Researcher: The target is a CMP/dCMP-type deaminase domain-containing protein. Its site combines a helix with neighbouring loops and strands, and the binder is an antibody Fv.

Target sequence: MDIFLNNLKKTRLSDEDAKLIQAAKETADKLHLEGIHEVASALRTSKKHIYTGIHTNANVGFADVCGEVAAMCHALAHGEREYEAIVAVWGDGKGRYELLSPCGRCRELIGDFSEETYVIVGSLDEPYKVKVSDLLPLKYHRLSKES

Starting Fv: VH: EVQLVQSGAEVKKPGASVKVSCKASGYTFTSYFMYWVRQAPGQGLEWIGEIEPSNGDANFNEKFKSRATLTVDTSTSTAYLELSSLRSEDTAVYYCARGALKTYWGQGTLVTVSS VL: DIQMTQSPSSLSASVGDRVTITCKASQNIYFLLAWFQQKPGKAPKGLIYSSNQLASGVPSRFSGSGSGTDFTLTISSLQPEDFATYYCQQALGFPYTFGQGTKVEIK

How do they meet?

Modeller: Every structure and outcome here is computed, and none is measured. Numbering is sequential along each chain; binder residues are labelled heavy or light, and the rest are the target's. The heavy chain reaches the basic stretch of K9, K10 and R12 and the acidic pair D125 and E126. The light chain covers helix residues D15, A18, K19 and I21, plus the loop around L124. Each variant builds on the baseline, the best design so far.

Researcher: Say whether heavy K102F with light F31Y raises binding.

Modeller: It doesn't; predicted binding falls. In the baseline, heavy K102 grazes D125, while light F31 rests against I21 and L124. A hydroxyl may suit that hydrophobic patch poorly, but the variant cannot be placed reliably, and neither edit can be blamed alone.

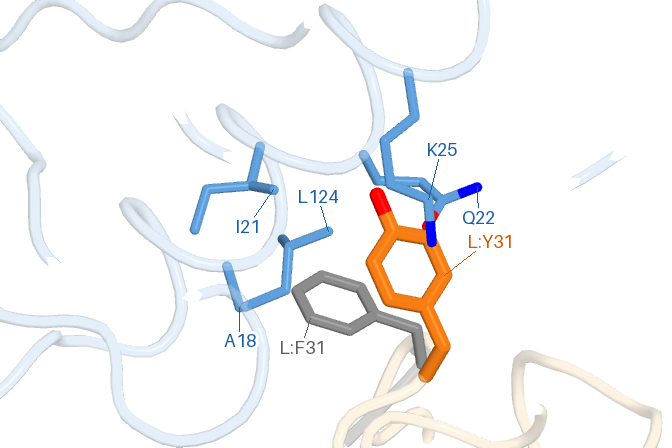
Light F31Y is overlaid on the baseline pose near I21 and L124, with the old side chain gray, the new orange and target residues blue. Only one of the repeated predictions is pictured each time, with dashes for its possible hydrogen bonds; a bond that most other predictions lack is treated as absent in the text.

Researcher: Suppose heavy M34L and E52L are introduced. What happens to binding?

Modeller: It is predicted to weaken. Heavy M34 has no consistent target contact, whereas heavy E52 lies against K10. Removing an acid beside lysine could be costly, though the edits come together and the new arrangement is uncertain.

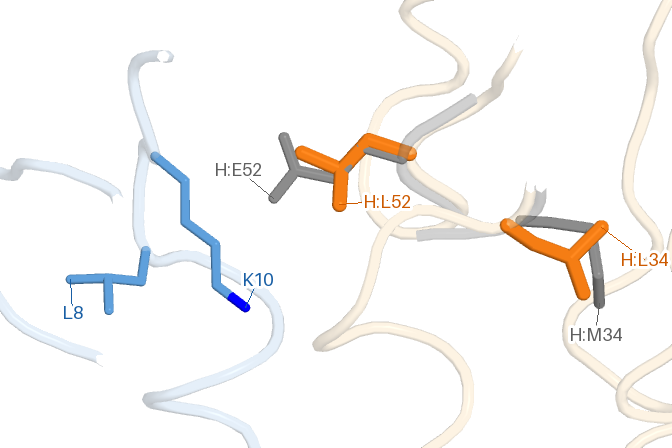
Heavy E52L and M34L are shown with target L8 and K10.

Researcher: Does light F31I make the association less stable?

Modeller: Yes, the modelled association is less stable, and no dependable pose emerges. Isoleucine is still hydrophobic, so I21 and L124 may need the reach and flat face of phenylalanine.

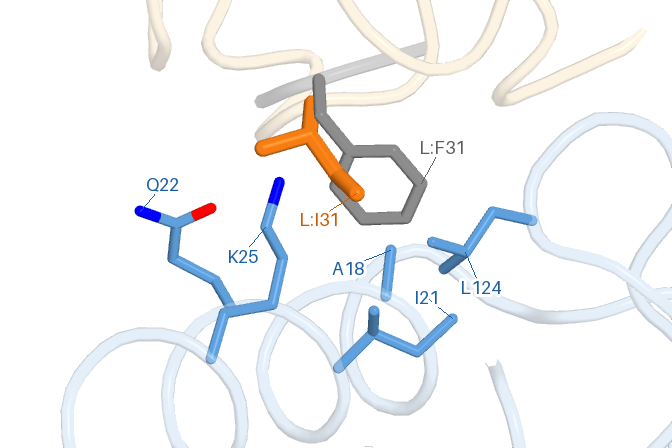
Light F31I is shown with target A18, I21, Q22 and L124.

Researcher: Is heavy A100N with light G93Y better, worse or the same as the baseline?

Modeller: Better in the prediction, so both are kept. Light G93 has no lasting contact, but tyrosine there leans on D15 and hydrogen-bonds to it. Light F31 and L92 also gain contact with A18. Heavy position 100 trades its backbone hydrogen bond to E126 for glancing contacts, and heavy Y35 loses its bond to R12. Fuller coverage of the helix may outweigh those losses, though neither edit is isolated.

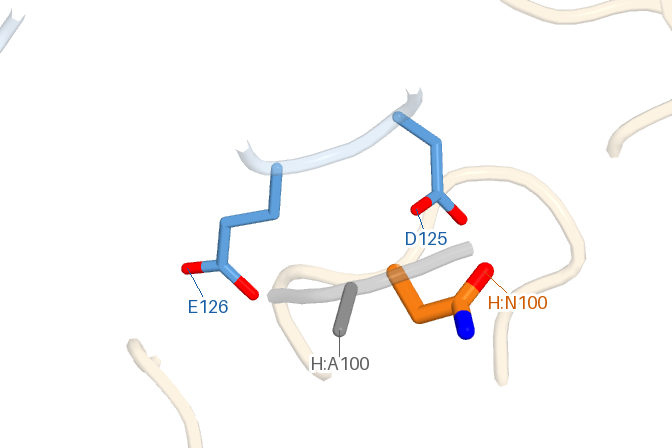
Heavy A100N is shown with target D125 and E126.

Researcher: Say whether light F94R raises binding.

Modeller: It doesn't; predicted binding drops sharply. Light F94 lies against R12, and aromatic rings pair well with arginine's positive group. A second arginine probably brings repulsion, although there is no trustworthy pose to confirm it.

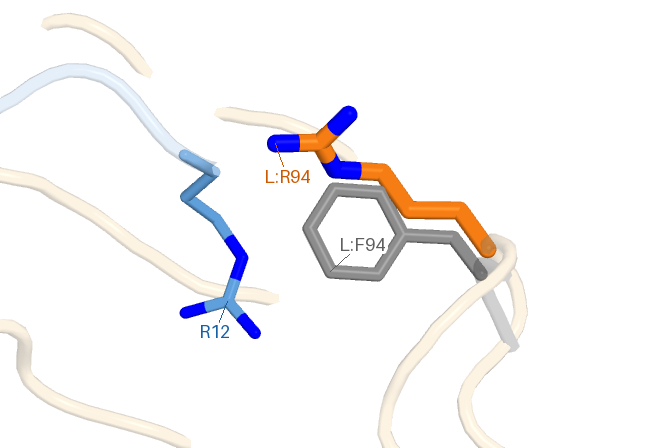
Light F94R is shown with target R12.

Researcher: Suppose heavy S54A and L101Q go in. What happens?

Modeller: Binding is expected to improve, and both join the baseline. Heavy position 54 still touches N6, and heavy position 101 keeps its backbone hydrogen bond to D125. These unchanged contacts don't explain the gain.

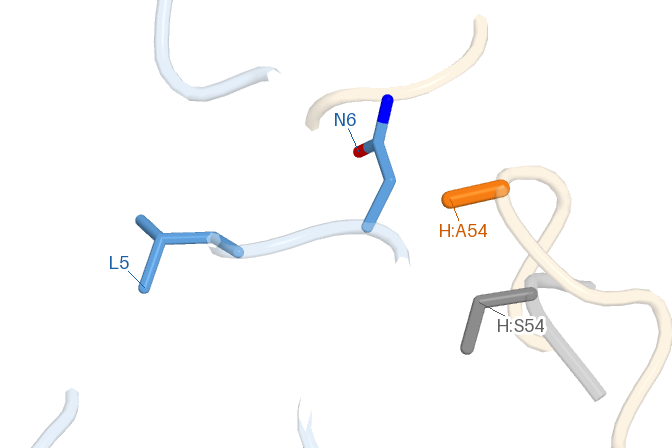
Heavy S54A is shown with target L5 and N6.

Researcher: Does light Y49K destabilize the association?

Modeller: Yes, the predicted association is far less stable, with no reliable pose. Light Y49, a framework residue, rests against D125. Lysine offers an opposite charge, but the ring's broad surface apparently matters more.

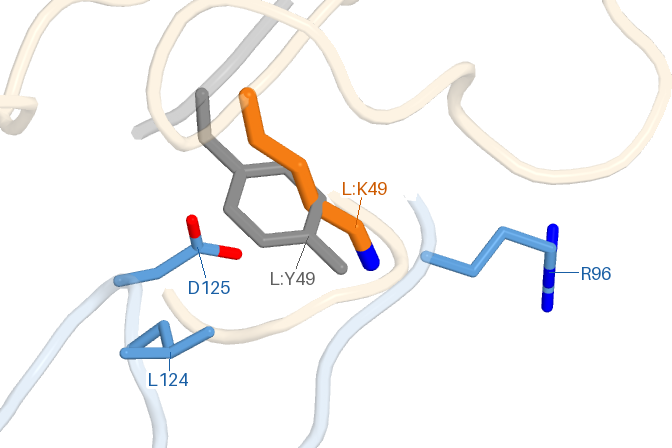
Light Y49K is shown with target R96, L124 and D125.

Researcher: Is heavy E52D better, worse or the same?

Modeller: Better, as modelled, and it is carried forward. Both acids form a salt bridge with K10. With aspartate, heavy Y35 regains its hydrogen bond to R12, heavy N55 bonds to the L8 backbone and light L32 meets P127, while heavy A54 eases off N6. The shorter acid may let the surrounding loops settle more closely while preserving the charge pair.

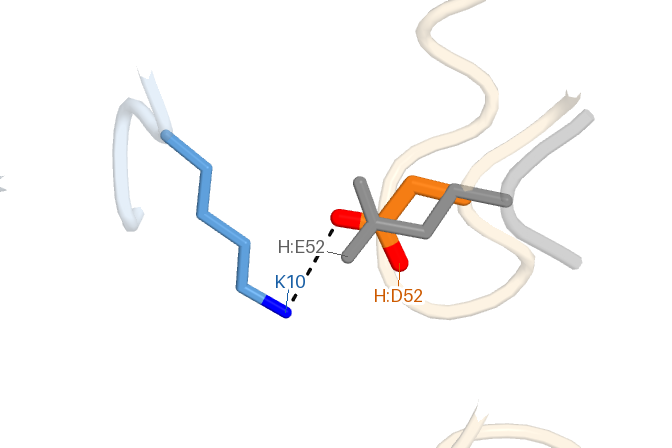
Heavy E52D is shown with target K10.

Researcher: Say whether heavy A54S and G99Q with light F94N raise binding.

Modeller: They don't; computed binding is much weaker. Heavy S54 and Q99 turn marginal contacts into closer ones with N6 and E126 respectively, and light Y93 bonds to D15. However, light N94 gives up the R12 contact, and heavy Y35 loses its hydrogen bonds to R12 and E126. Uncovering R12 or crowding E126 could each contribute.

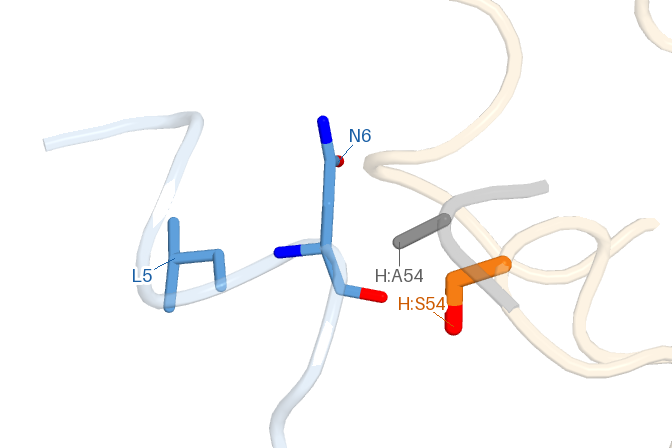
Heavy A54S is shown with target L5 and N6.

Researcher: Suppose heavy N100S comes with light Y30V and F94L. What happens?

Modeller: Predicted binding improves, making this the baseline. Heavy N100 bonds through its backbone to D125 and E126, whereas serine uses its hydroxyl to reach the D125 backbone. Light V30 keeps A18 and K19 but gives up D15, and light L94 still covers R12, so a ring seems dispensable there.

Heavy F33 and Y35 lose contact with R12, but heavy F33 gains a backbone hydrogen bond to E126, and heavy Q101 bonds to the backbone of L124 and D125. That network may explain the gain, which belongs to the edits jointly.

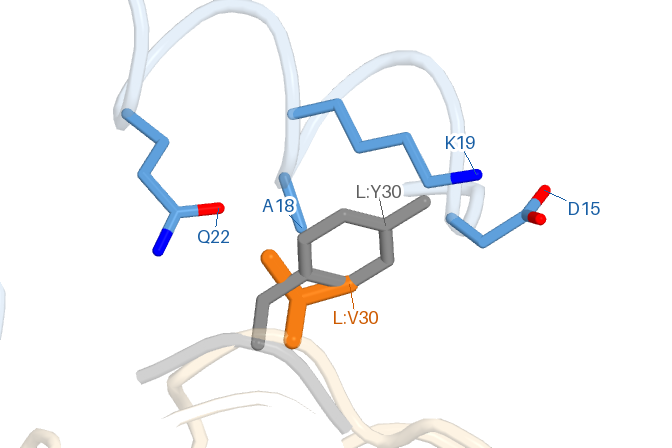
Light Y30V is shown with target D15, A18, K19 and Q22.

Researcher: Do light Q53E and L92N make the association less stable?

Modeller: Yes, far less stable in the prediction. Light Q53 hydrogen-bonds to the backbone of G95 and Y97, and light L92 sits against D15. Glutamate lacks the amide's hydrogen-bond donor, and asparagine offers less nonpolar surface. Either could matter, but the variant's placement is unresolved.

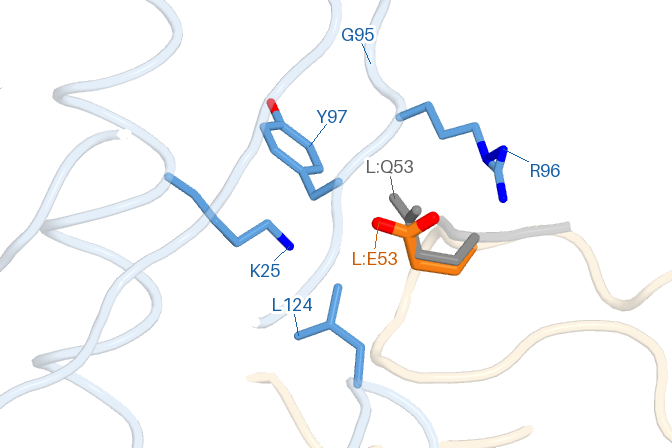
Light Q53E is shown with target G95, R96 and Y97.

Researcher: Is heavy S31D better, worse or the same?

Modeller: Worse, as computed. Serine brushes K10 and E126, while aspartate holds neither. Heavy F33 loses E126 and heavy E50 loses its salt bridge to R12, despite some contacts gained elsewhere. An added acid near E126 may unsettle this region.

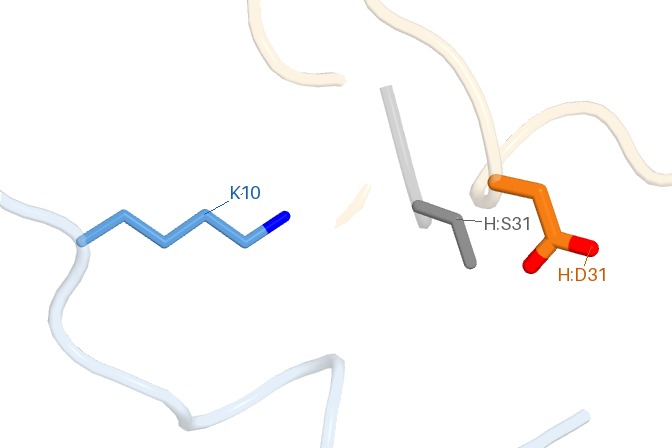
Heavy S31D is shown with target K10.

Researcher: Say whether heavy Y32S raises binding.

Modeller: It doesn't; predicted binding is about flat, so the baseline stays. Tyrosine only skims S123, D125 and E126. Serine adds a hydrogen bond to E126, but heavy T103 loses its close fit against D125, and the two effects may cancel.

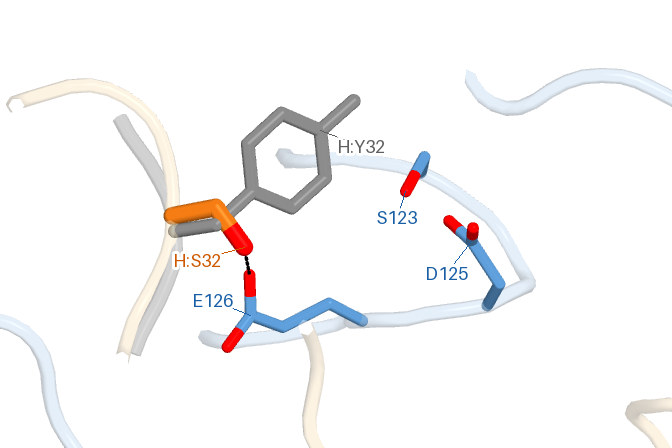
Heavy Y32S is shown with target S123, D125 and E126.

Researcher: Suppose heavy A54S and Q101L restore the starting residues there. What happens?

Modeller: Binding is expected to weaken. Heavy position 54 is peripheral either way. Heavy Q101 bonds to the backbone of L124 and D125, whereas leucine makes no persistent contact, and heavy F33, Y35 and T103 lose hydrogen bonds to the acidic pair. This suggests the amide helps secure that loop, although the two positions again change together.

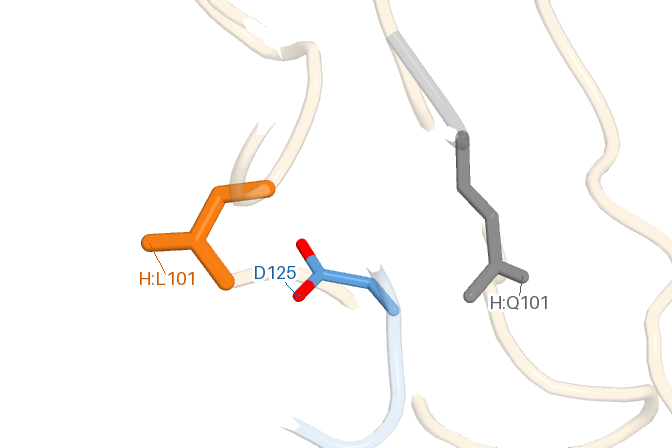
Heavy Q101L is shown beside target D125, with the old binder overlaid on the new pose.

Researcher: Do light L54Q and L94R destabilize the association?

Modeller: Yes, modelled stability falls. Light position 54 keeps its backbone hydrogen bond to R96. Light R94 replaces a nonpolar contact with a positive charge beside R12. The heavy E50 salt bridge disappears, as do hydrogen bonds from heavy Y35 and T103, although heavy Y32 and F33 gain contacts. Repulsion would fit both this variant and light F94R.

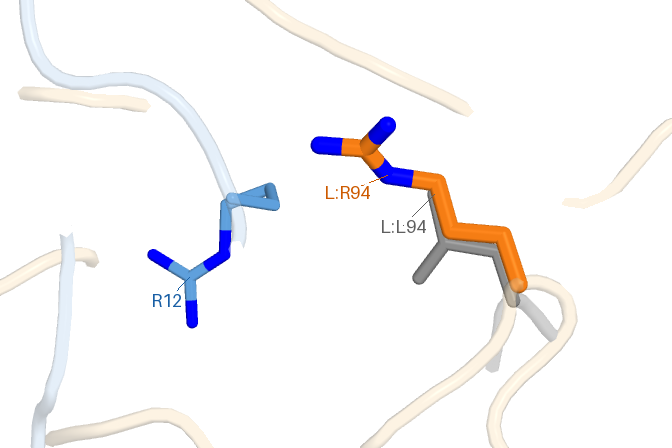
Light L94R is shown with target R12.

Researcher: Is light Q53I better, worse or the same?

Modeller: Worse, by prediction. Isoleucine nestles against Y97 and L124 but cannot make glutamine's hydrogen bonds to the G95 and Y97 backbone. Light L54 also loses its bond to R96. Together with the glutamate variant, this suggests a preference for a neutral amide.

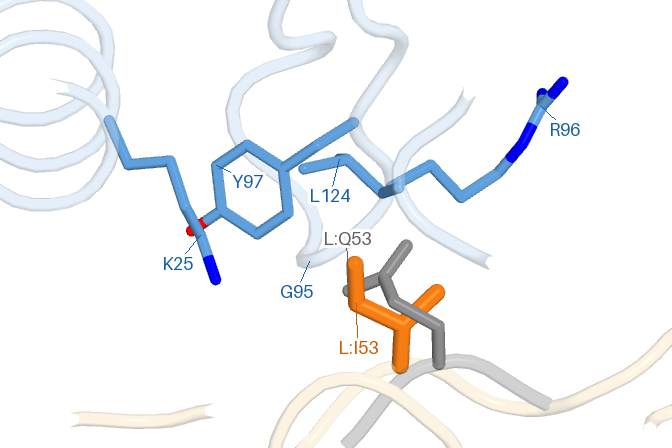
Light Q53I is shown with target G95, R96, Y97 and L124.

Researcher: Say whether heavy S31N and Y35Q raise binding.

Modeller: They don't; computed binding hardly moves, and neither is kept. Heavy position 31 stays marginal, while heavy Q35 loses tyrosine's hydrogen bond to E126 and just grazes R12. Heavy S100 and Q101 lose bonds to D125, perhaps offset by heavy Y32 meeting E126 and heavy N55 bonding to the L8 backbone.

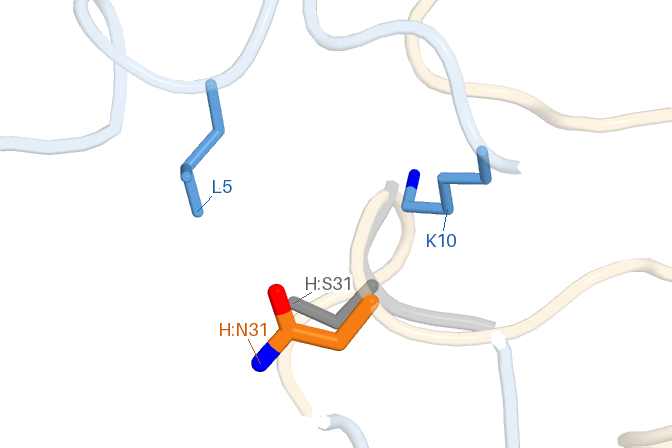
Heavy S31N is shown with target L5 and K10.

Researcher: Which design is best overall?

Modeller: The one carrying heavy E52D, S54A, A100S and L101Q with light Y30V, G93Y and F94L. It is predicted to bind far better than the start, with a confidently modelled interface.

Its sequence: VH: EVQLVQSGAEVKKPGASVKVSCKASGYTFTSYFMYWVRQAPGQGLEWIGEIDPANGDANFNEKFKSRATLTVDTSTSTAYLELSSLRSEDTAVYYCARGSQKTYWGQGTLVTVSS VL: DIQMTQSPSSLSASVGDRVTITCKASQNIVFLLAWFQQKPGKAPKGLIYSSNQLASGVPSRFSGSGSGTDFTLTISSLQPEDFATYYCQQALYLPYTFGQGTKVEIK

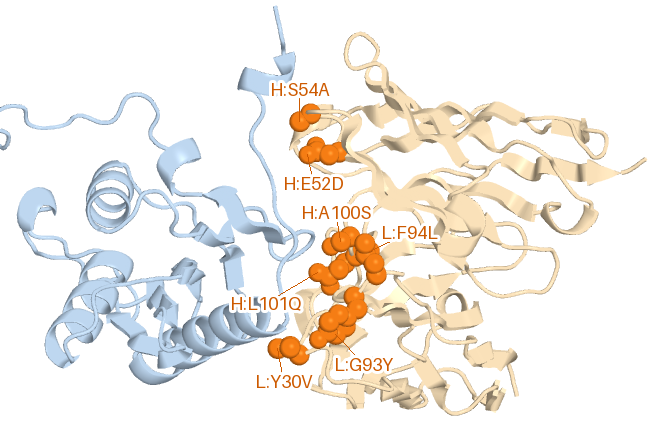
The final complex is shown with the target pale blue, the binder pale orange and side chains differing from the start as orange spheres.

Researcher: What does this target want from a binder?

Modeller: At the basic stretch, the predictions favor acids: the short heavy D52 for K10 and heavy E50 for R12, with leucine or phenylalanine at light 94 alongside. At the loop from L124 to E126, they favor neutral hydrogen-bonding groups such as heavy S100, Q101 and T103, supported by the rings of heavy F33 and light Y49 and a salt bridge from heavy R98 to D125. They also favor phenylalanine at light 31 against the helix, and glutamine at light 53 for the G95 and Y97 backbone.

They disfavor arginine at light 94, lysine at light 49, aspartate at heavy 31, and isoleucine at light 31 or 53. A new contact or a nearby opposite charge may not pay if it costs the contacts around it.